Interviewer: The most distinctive residue at this site is a serine, the one on which carrier proteins typically receive their phosphopantetheine arm. The target is a carrier domain-containing protein from Emticicia, and the starting binder is a nanobody. Here are both sequences.
Target: MEGNTAKMYTCFEEMGIPSNSLKDSAHLTRDLGLDSLDVTDLVLRLESMYNTSIPDTDWNKFQTIKDIKTYLNQTMLVPA
Starting binder: QVQLVESGGGLVQAGDSLTLSCAASGRTFSIPAMGWFRQHPGKEREFVASILWRSGRTYYADSVKGRFTISRDDVKNMVYLQMNSLKPEDTAVYYCAAITATDTGGGWIFERYWGQGTQVTVSS
What does the binder do around that serine?

Designer: The serine is the target's Ser36, and the binder's third loop, CDR3, covers it with Trp108 and Phe110. Phe110 also reaches the target's Val39 and Trp59. Nearby, the binder's Arg112 forms a salt bridge with the target's Glu47. From CDR2, Tyr59 hydrogen-bonds to the target's Asp41 and Arg45 and rests on Leu44, while Arg54 covers Leu37. Every structure here is computed, and whether a mutation strengthens, weakens or preserves binding is likewise a computer's judgement, not a measurement.

Interviewer: Start with CDR2. What happens to predicted affinity for the target when serine 50 to phenylalanine and arginine 54 to lysine are introduced together?

Designer: Affinity falls, by a large margin in the prediction, so the starting design remains the current lead. Ser50 sits against the target's Leu44, and Arg54 lies along Leu37. The modelled variant has no placement reliable enough to read new contacts from. Crowding is a possible reason, since phenylalanine is far bulkier than serine, but the two mutations can't be separated.

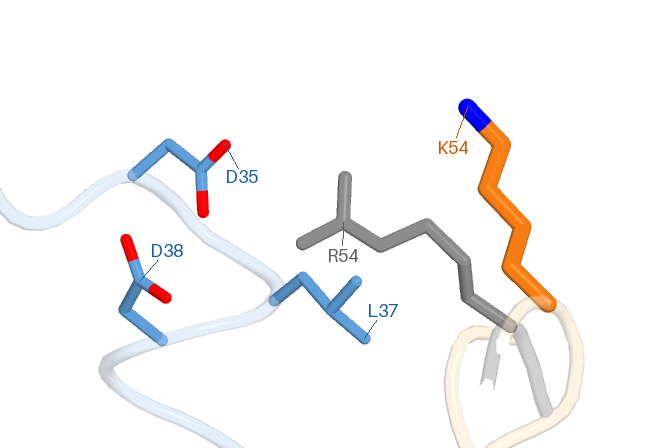
Arginine 54 to lysine near the target's Asp35, Leu37 and Asp38, with the old side chain in gray, the new one in orange and the target in blue. Throughout, dashed lines are the polar contacts of just the one model drawn; only those that persist from model to model count as bonds in the text.

Interviewer: Please excuse the basic question, but what do serine 50 to valine and arginine 54 to serine do to predicted affinity for the target?

Designer: They are predicted to reduce it, again by a lot, and the current lead stays. The same two contacts are at stake: Ser50 on Leu44 and Arg54 on Leu37. The model can't settle on a trustworthy pose. A short serine at 54 probably offers Leu37 much less cover than arginine's long side chain, though valine 50 may share the blame.

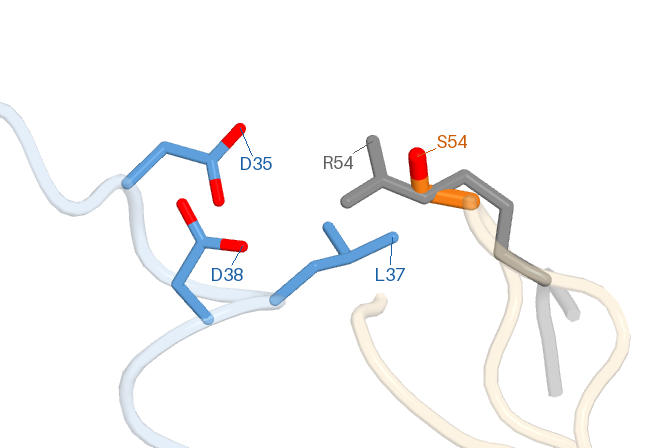
Arginine 54 to serine beside the target's Asp35, Leu37 and Asp38.

Interviewer: Now CDR3. Does pairing tryptophan 108 to histidine with arginine 112 to methionine improve complementarity at the interface with the target?

Designer: No, binding is predicted to worsen, and neither mutation is kept. Before the change, Trp108 lies against Asp35 and Ser36. Arg112 has the salt bridge with Glu47, a side-chain hydrogen bond to the backbone of Ile54, and contacts with Asp56, including a hydrogen bond from its own backbone. The new arrangement is too uncertain to read, but methionine carries no charge, so it can't pair with Glu47.

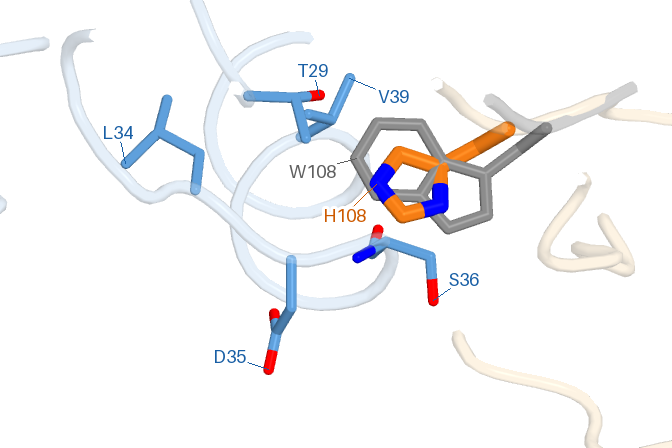
Tryptophan 108 to histidine near the target's Leu34, Asp35, Ser36 and Val39.

Interviewer: True or false: alanine 33 to glycine with isoleucine 99 to valine would boost the binder's predicted affinity for the target.

Designer: False; predicted affinity stays about level, and the current lead is left as it was. Ala33, in CDR1, rests on the target's Leu44; glycine only grazes Leu44 and Thr40. At 99, in CDR3, valine still sits against Trp59, as isoleucine did. Both changes trim small nonpolar side chains, which may be why so little shifts.

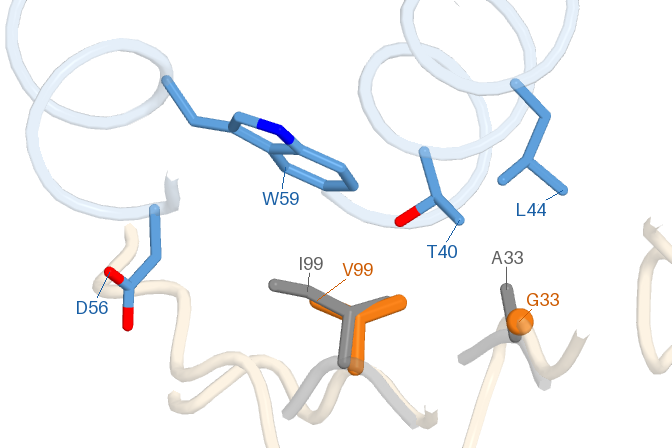
Alanine 33 to glycine and isoleucine 99 to valine, with the target's Thr40, Leu44, Asp56 and Trp59.

Interviewer: Is a variant with isoleucine 99 to histidine and glutamate 111 to histidine predicted to bind the target more weakly than the current lead, or more strongly?

Designer: More weakly, by the prediction, so it is set aside. The modelled contacts look busier at first: His99 touches Leu44 as well as Trp59, and His111 hydrogen-bonds to Asp56, which Glu111 only brushes. But Arg112 loses its hydrogen bond to the backbone of Ile54. Histidine is also more polar than isoleucine, which may suit the greasy surface by Leu44 and Trp59 poorly.

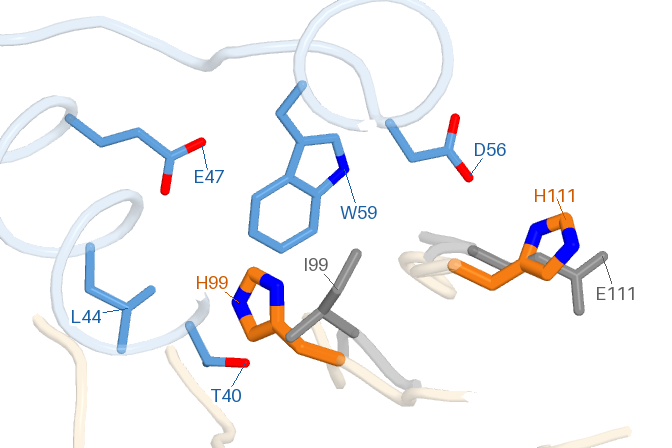
Isoleucine 99 to histidine and glutamate 111 to histidine, near the target's Leu44, Glu47, Asp56 and Trp59.

Interviewer: What happens to predicted affinity when alanine 33 to glutamine and arginine 54 to histidine go in together?

Designer: Affinity falls sharply in the prediction, and the current lead holds its place. Ala33 gives up its snug contact with Leu44, and Arg54 its cover over Leu37; what replaces them can't be read with confidence. Glutamine is larger and more polar than alanine, a likely poor match for a leucine, but histidine 54 could matter just as much.

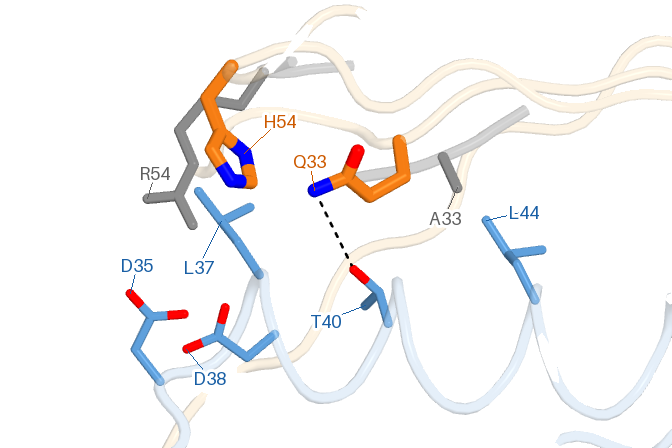
Alanine 33 to glutamine and arginine 54 to histidine, with the target's Leu37, Thr40 and Leu44.

Interviewer: Excuse another basic question: what do serine 50 to threonine and tyrosine 59 to valine do to predicted affinity for the target?

Designer: They reduce it, and the predicted loss is large. The mutations are not carried forward. Tyr59 is a busy residue in the current lead, with hydrogen bonds to Asp41 and Arg45 and packing on Leu44 and Arg45. No dependable pose emerges for the variant. Valine's side chain has nothing to hydrogen-bond with, which probably hurts here, though threonine 50 changes at the same time.

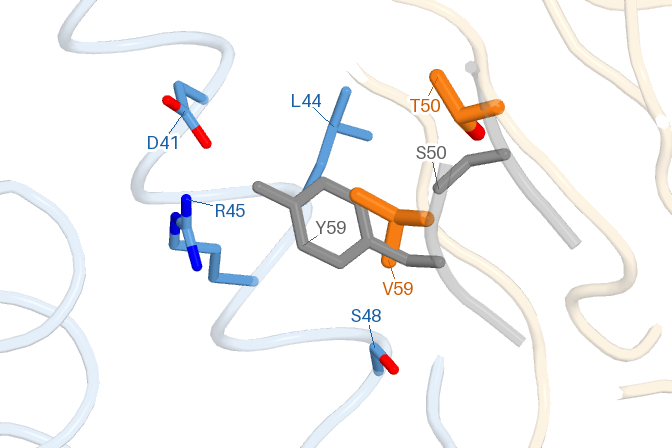
Serine 50 to threonine and tyrosine 59 to valine, around the target's Asp41, Leu44, Arg45 and Ser48.

Interviewer: Perhaps a larger aromatic serves better. Does tyrosine 59 to tryptophan, joined by isoleucine 99 to phenylalanine, improve complementarity with the target?

Designer: No, binding is expected to be much worse, so the current lead remains. Tryptophan keeps an aromatic surface but lacks tyrosine's hydroxyl, a plausible handicap beside Asp41 and Arg45. Phenylalanine 99 also puts more bulk against Trp59 than isoleucine did. The prediction is too unsure of the pose to show which matters.

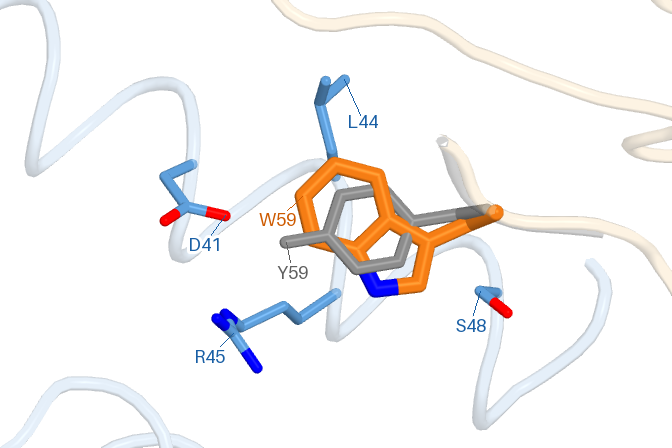
Tyrosine 59 to tryptophan, laid onto the earlier design's pose near the target's Asp41, Leu44, Arg45 and Ser48.

Interviewer: True or false: arginine 54 to tyrosine with isoleucine 99 to valine would boost the binder's predicted affinity.

Designer: True, predicted affinity goes up, and this pair becomes part of the current lead. Tyr54 still covers the target's Leu37, and Val99 still sits on Trp59. The one listed loss is the binder's Pro32 letting go of Leu37. Tyrosine's broad, uncharged ring may suit a leucine better than charged arginine. The earlier trial with valine 99 was about level, which hints at position 54 as the source, but neither trial isolates it.

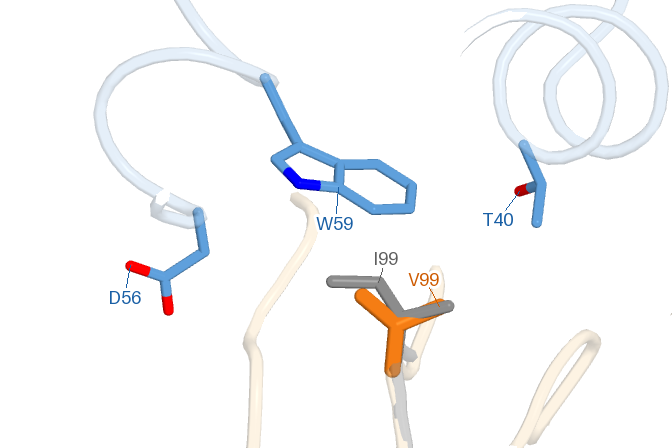
Isoleucine 99 to valine near the target's Thr40, Asp56 and Trp59.

Interviewer: Against that new lead, is the binder with alanine 33 to isoleucine and leucine 52 to tyrosine predicted to be weaker or stronger?

Designer: Weaker, by a wide predicted margin; the current lead is unchanged. Ala33 and Leu52 both press on the target's Leu44, with Leu52 also touching Thr40 and Asp41. Both replacements are larger, so crowding around that leucine is a reasonable suspicion. The modelled position is too doubtful to confirm it.

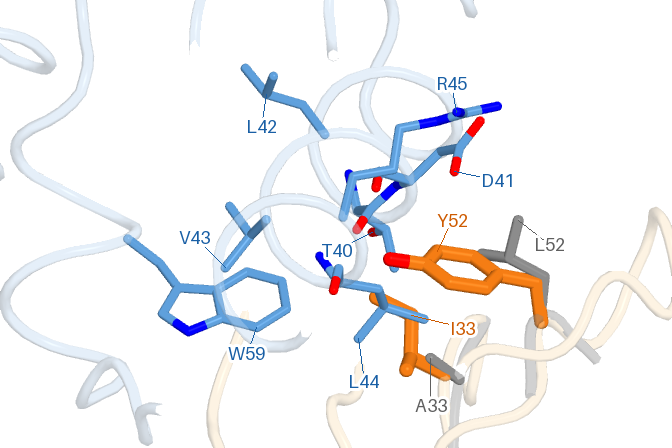
Alanine 33 to isoleucine and leucine 52 to tyrosine, laid onto the earlier design's pose near the target's Thr40, Asp41 and Leu44.

Interviewer: What happens to predicted affinity when proline 32 to arginine and phenylalanine 110 to threonine are introduced?

Designer: Predicted affinity falls, and the current lead survives. The binder also settles in a different pose, so the contacts don't compare one for one. Pro32 had touched Thr40; Arg32 lies on Leu44. Phe110 had packed on Ser36, Val39 and Trp59, with a backbone hydrogen bond to Asn60. Thr110 instead hydrogen-bonds to Asp41 and Arg45 and meets Leu44. Threonine is probably too small to fill phenylalanine's old place.

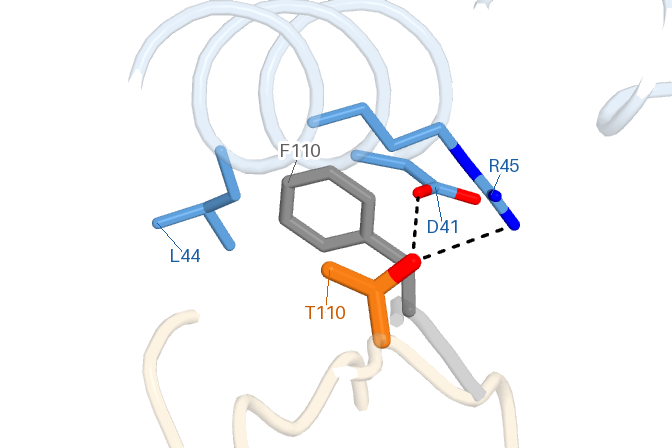
Phenylalanine 110 to threonine in the new pose, with the old binder laid over it, near the target's Asp41, Leu44 and Arg45.

Interviewer: A basic one again: what do glutamate 111 to leucine and arginine 112 to tyrosine do to predicted affinity for the target?

Designer: They reduce it heavily, according to the prediction, and neither is adopted. Glu111 merely skims Asp56, whereas Arg112 holds the salt bridge with Glu47 and contacts Asp56. Tyrosine, like the methionine tried earlier, lacks the positive charge that Glu47 calls for. That is the likelier weakness, although no firm pose backs it up.

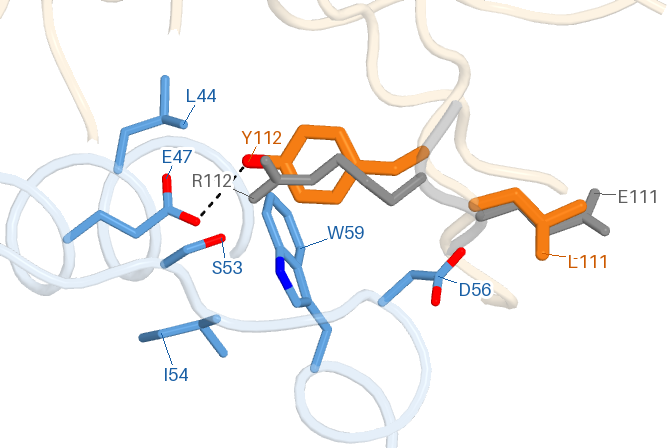
Glutamate 111 to leucine and arginine 112 to tyrosine, with the target's Glu47, Ser53, Ile54 and Asp56.

Interviewer: Does serine 50 to alanine, combined with tyrosine 59 to lysine, improve complementarity at the interface?

Designer: No, binding is predicted to worsen greatly, and the current lead stands. Tyr59 here touches the target's Ser48 as well as bonding to Asp41 and Arg45 and packing on Leu44. Lysine brings a positive charge close to Arg45, which may repel it. Alanine 50 is a small change by comparison, but its share is unknown, and the variant's pose is unreliable.

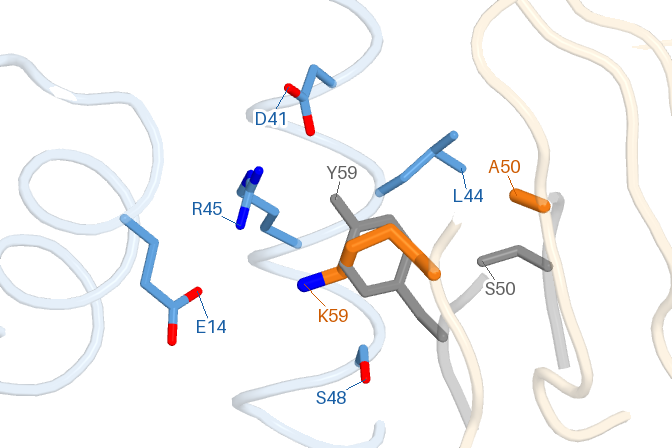
Serine 50 to alanine and tyrosine 59 to lysine, near the target's Asp41, Leu44, Arg45 and Ser48.

Interviewer: True or false: phenylalanine 110 to tyrosine plus arginine 112 to lysine would boost predicted affinity for the target.

Designer: True, predicted affinity goes up, and both mutations join the current lead. Tyr110 keeps its packing on Ser36, Val39 and Trp59 and its backbone hydrogen bond to Asn60, and now packs on Asn60 too. Lys112 keeps the salt bridge with Glu47 and adds side-chain hydrogen bonds to Ser53 and the backbone of Ile54. The binder's Phe47 also gains contact with Thr52. Keeping an aromatic ring and a positive charge probably preserves what mattered, while the credit for the gain stays shared.

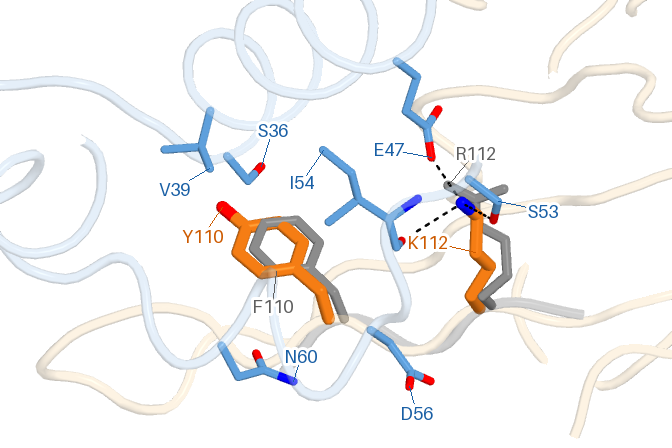
Phenylalanine 110 to tyrosine and arginine 112 to lysine, with the target's Ser36, Glu47, Ser53, Ile54 and Asn60.

Interviewer: Is a variant with tyrosine 59 to proline and tyrosine 110 to arginine predicted to bind more weakly than the current lead, or more strongly?

Designer: More weakly, and the predicted drop is dramatic; the variant is set aside. Two well-connected tyrosines disappear at once: Tyr59 by Asp41 and Arg45, and Tyr110 by Val39 and Trp59. Arginine puts a charge where an aromatic ring had rested on largely greasy neighbours, a probable mismatch. The model offers no convincing pose, and proline may do equal harm.

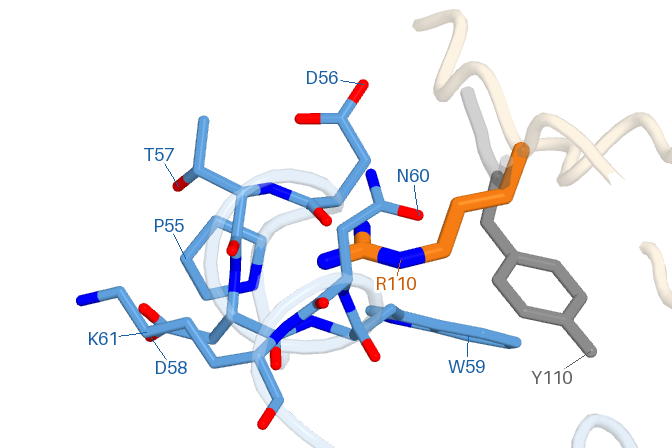
Tyrosine 110 to arginine, laid onto the earlier design's pose near the target's Asp56, Trp59 and Asn60.

Interviewer: What happens to predicted affinity when proline 32 to asparagine and glutamate 111 to lysine are introduced?

Designer: Predicted affinity rises, and the pair is carried forward into the current lead. Pro32 only packed on Thr40. Asn32 hydrogen-bonds to Ser36, including its backbone, and to Thr40, while packing on Leu37 and Thr40. Lys111 just skims Asp56, as glutamate did. Asparagine's polar side chain probably suits this serine and threonine, though lysine's opposite charge to Asp56 could contribute.

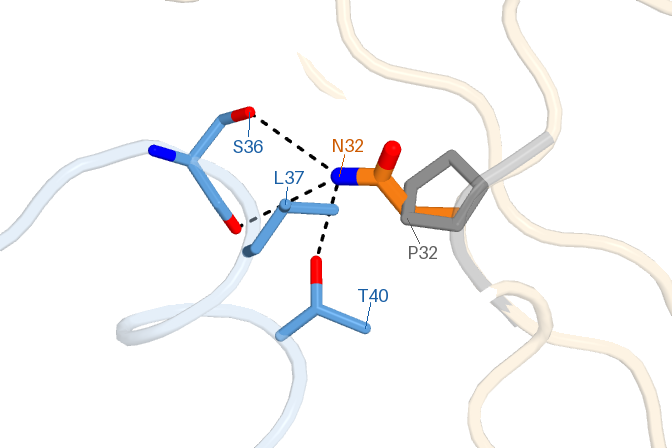
Proline 32 to asparagine beside the target's Ser36, Leu37 and Thr40.

Interviewer: And what do asparagine 32 to tyrosine and tyrosine 110 to phenylalanine do to predicted affinity for the target?

Designer: They are predicted to reduce it severely, so the current lead keeps both residues. Tyr32 still hydrogen-bonds to Ser36 and packs on Ser36, Leu37 and Thr40, but loses the bonds to Ser36's backbone and to Thr40. Phe110 loses its contacts with Asn60, and the binder's Trp114 leaves Ser53. Fewer polar contacts may explain part of this, yet the listed losses seem modest for so large a drop.

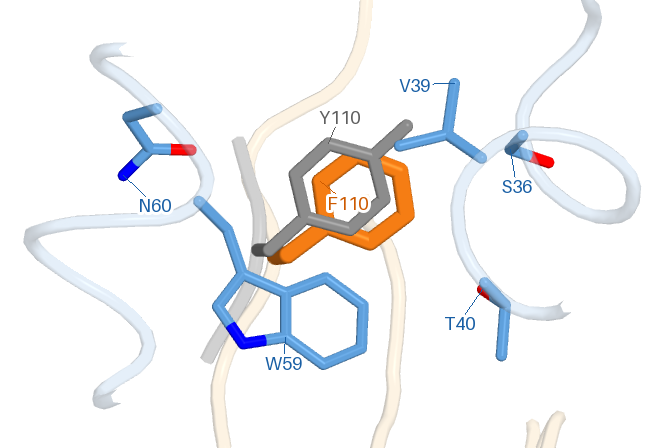
Tyrosine 110 to phenylalanine near the target's Ser36, Val39, Trp59 and Asn60.

Interviewer: Does tyrosine 59 to tryptophan, this time with tyrosine 110 to alanine, improve complementarity with the target?

Designer: No, binding is again predicted to be far worse, and the current lead is untouched. Trp59 packs on Asp41, Leu44, Arg45 and Ser48 but makes neither of tyrosine's hydrogen bonds. Ala110 keeps the backbone bond to Asn60 yet packs only on Trp59. Asn32 loses its bonds to Ser36, while Trp108 picks up Val39. Alanine is probably too small to replace the ring at 110, but both positions change.

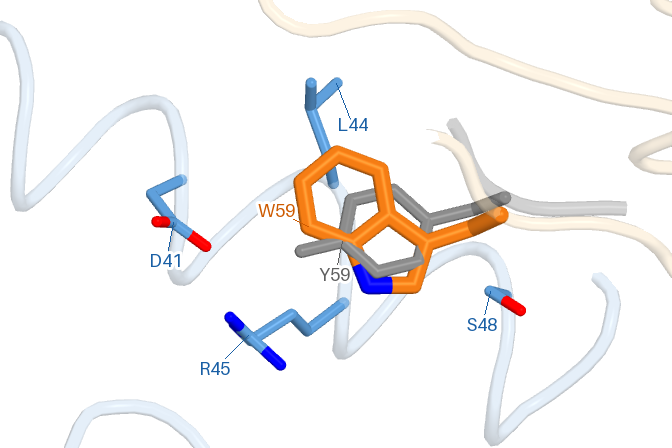
Tyrosine 59 to tryptophan with the target's Asp41, Leu44, Arg45 and Ser48.

Interviewer: True or false: alanine 33 to histidine and tyrosine 59 to threonine would boost the binder's predicted affinity.

Designer: False; predicted affinity goes down, and the mutations are rejected. His33 packs on Thr40 and Leu44, but Thr59 merely grazes Leu44 and Ser48, with no hydrogen bond to Asp41 or Arg45. The binder's Glu46 gains a hydrogen bond to the target's Asn51, while Phe47 loses Asn51 and Thr52. Threonine is likely too small to do tyrosine's job, though histidine 33 isn't cleared.

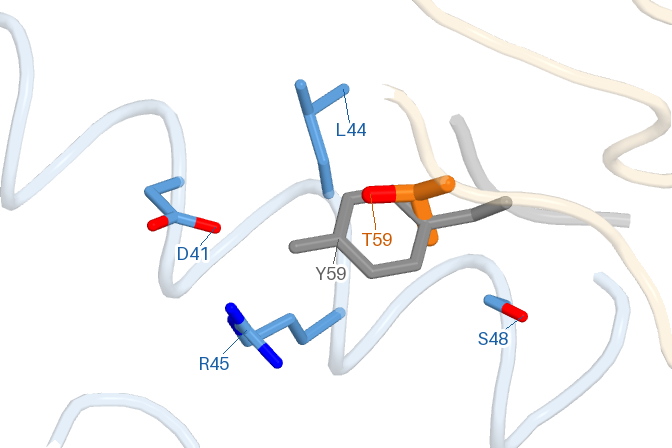
Tyrosine 59 to threonine near the target's Asp41, Leu44, Arg45 and Ser48.

Interviewer: So which design finishes as the overall best?

Designer: The lead carrying asparagine 32, tyrosine 54, valine 99, tyrosine 110, lysine 111 and lysine 112. It is predicted to bind far better than the starting design, with a confident modelled interface. Whether it really binds is unknown.
Final binder: QVQLVESGGGLVQAGDSLTLSCAASGRTFSINAMGWFRQHPGKEREFVASILWYSGRTYYADSVKGRFTISRDDVKNMVYLQMNSLKPEDTAVYYCAAVTATDTGGGWIYKKYWGQGTQVTVSS

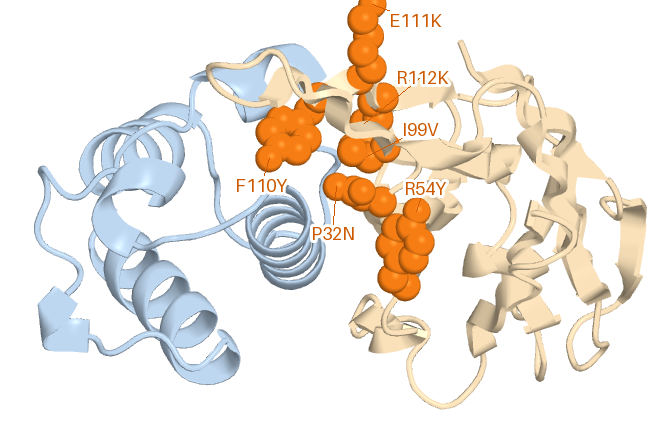
The whole final complex, with the target in pale blue, the binder in pale orange and the side chains that differ from the start as orange spheres.

Interviewer: What does this target want from a binder?

Designer: Around Ser36, the predictions favor a small polar residue at 32, where asparagine bonds to Ser36 and Thr40, and an aromatic one at 110, ideally tyrosine, against Val39, Trp59 and Asn60. At 112 they favor a positive charge for Glu47: lysine or arginine, not methionine or tyrosine. Position 59 should stay tyrosine, since every replacement tried there sits in a losing pair.

Around Leu44, keep things compact. Alanine 33 seems to tolerate trimming to glycine, but glutamine, isoleucine and histidine all appear in losing pairs. Serine 50 is best left alone, since larger residues and even alanine accompany large predicted losses. Tyrosine looks best at 54, over Leu37, and a modest greasy residue, valine or isoleucine, at 99, against Trp59. Leucine 52 and tryptophan 108 were each changed only once, in losing pairs, so keeping them is the cautious choice. Lysine 111 comes with a predicted gain but barely touches the target, so its value is unclear.

Above all, avoid losing the ring at 110, the charge at 112 or the hydrogen bonds of Tyr59. Because mutations always came in pairs, these are leanings from predictions, not proofs about single residues.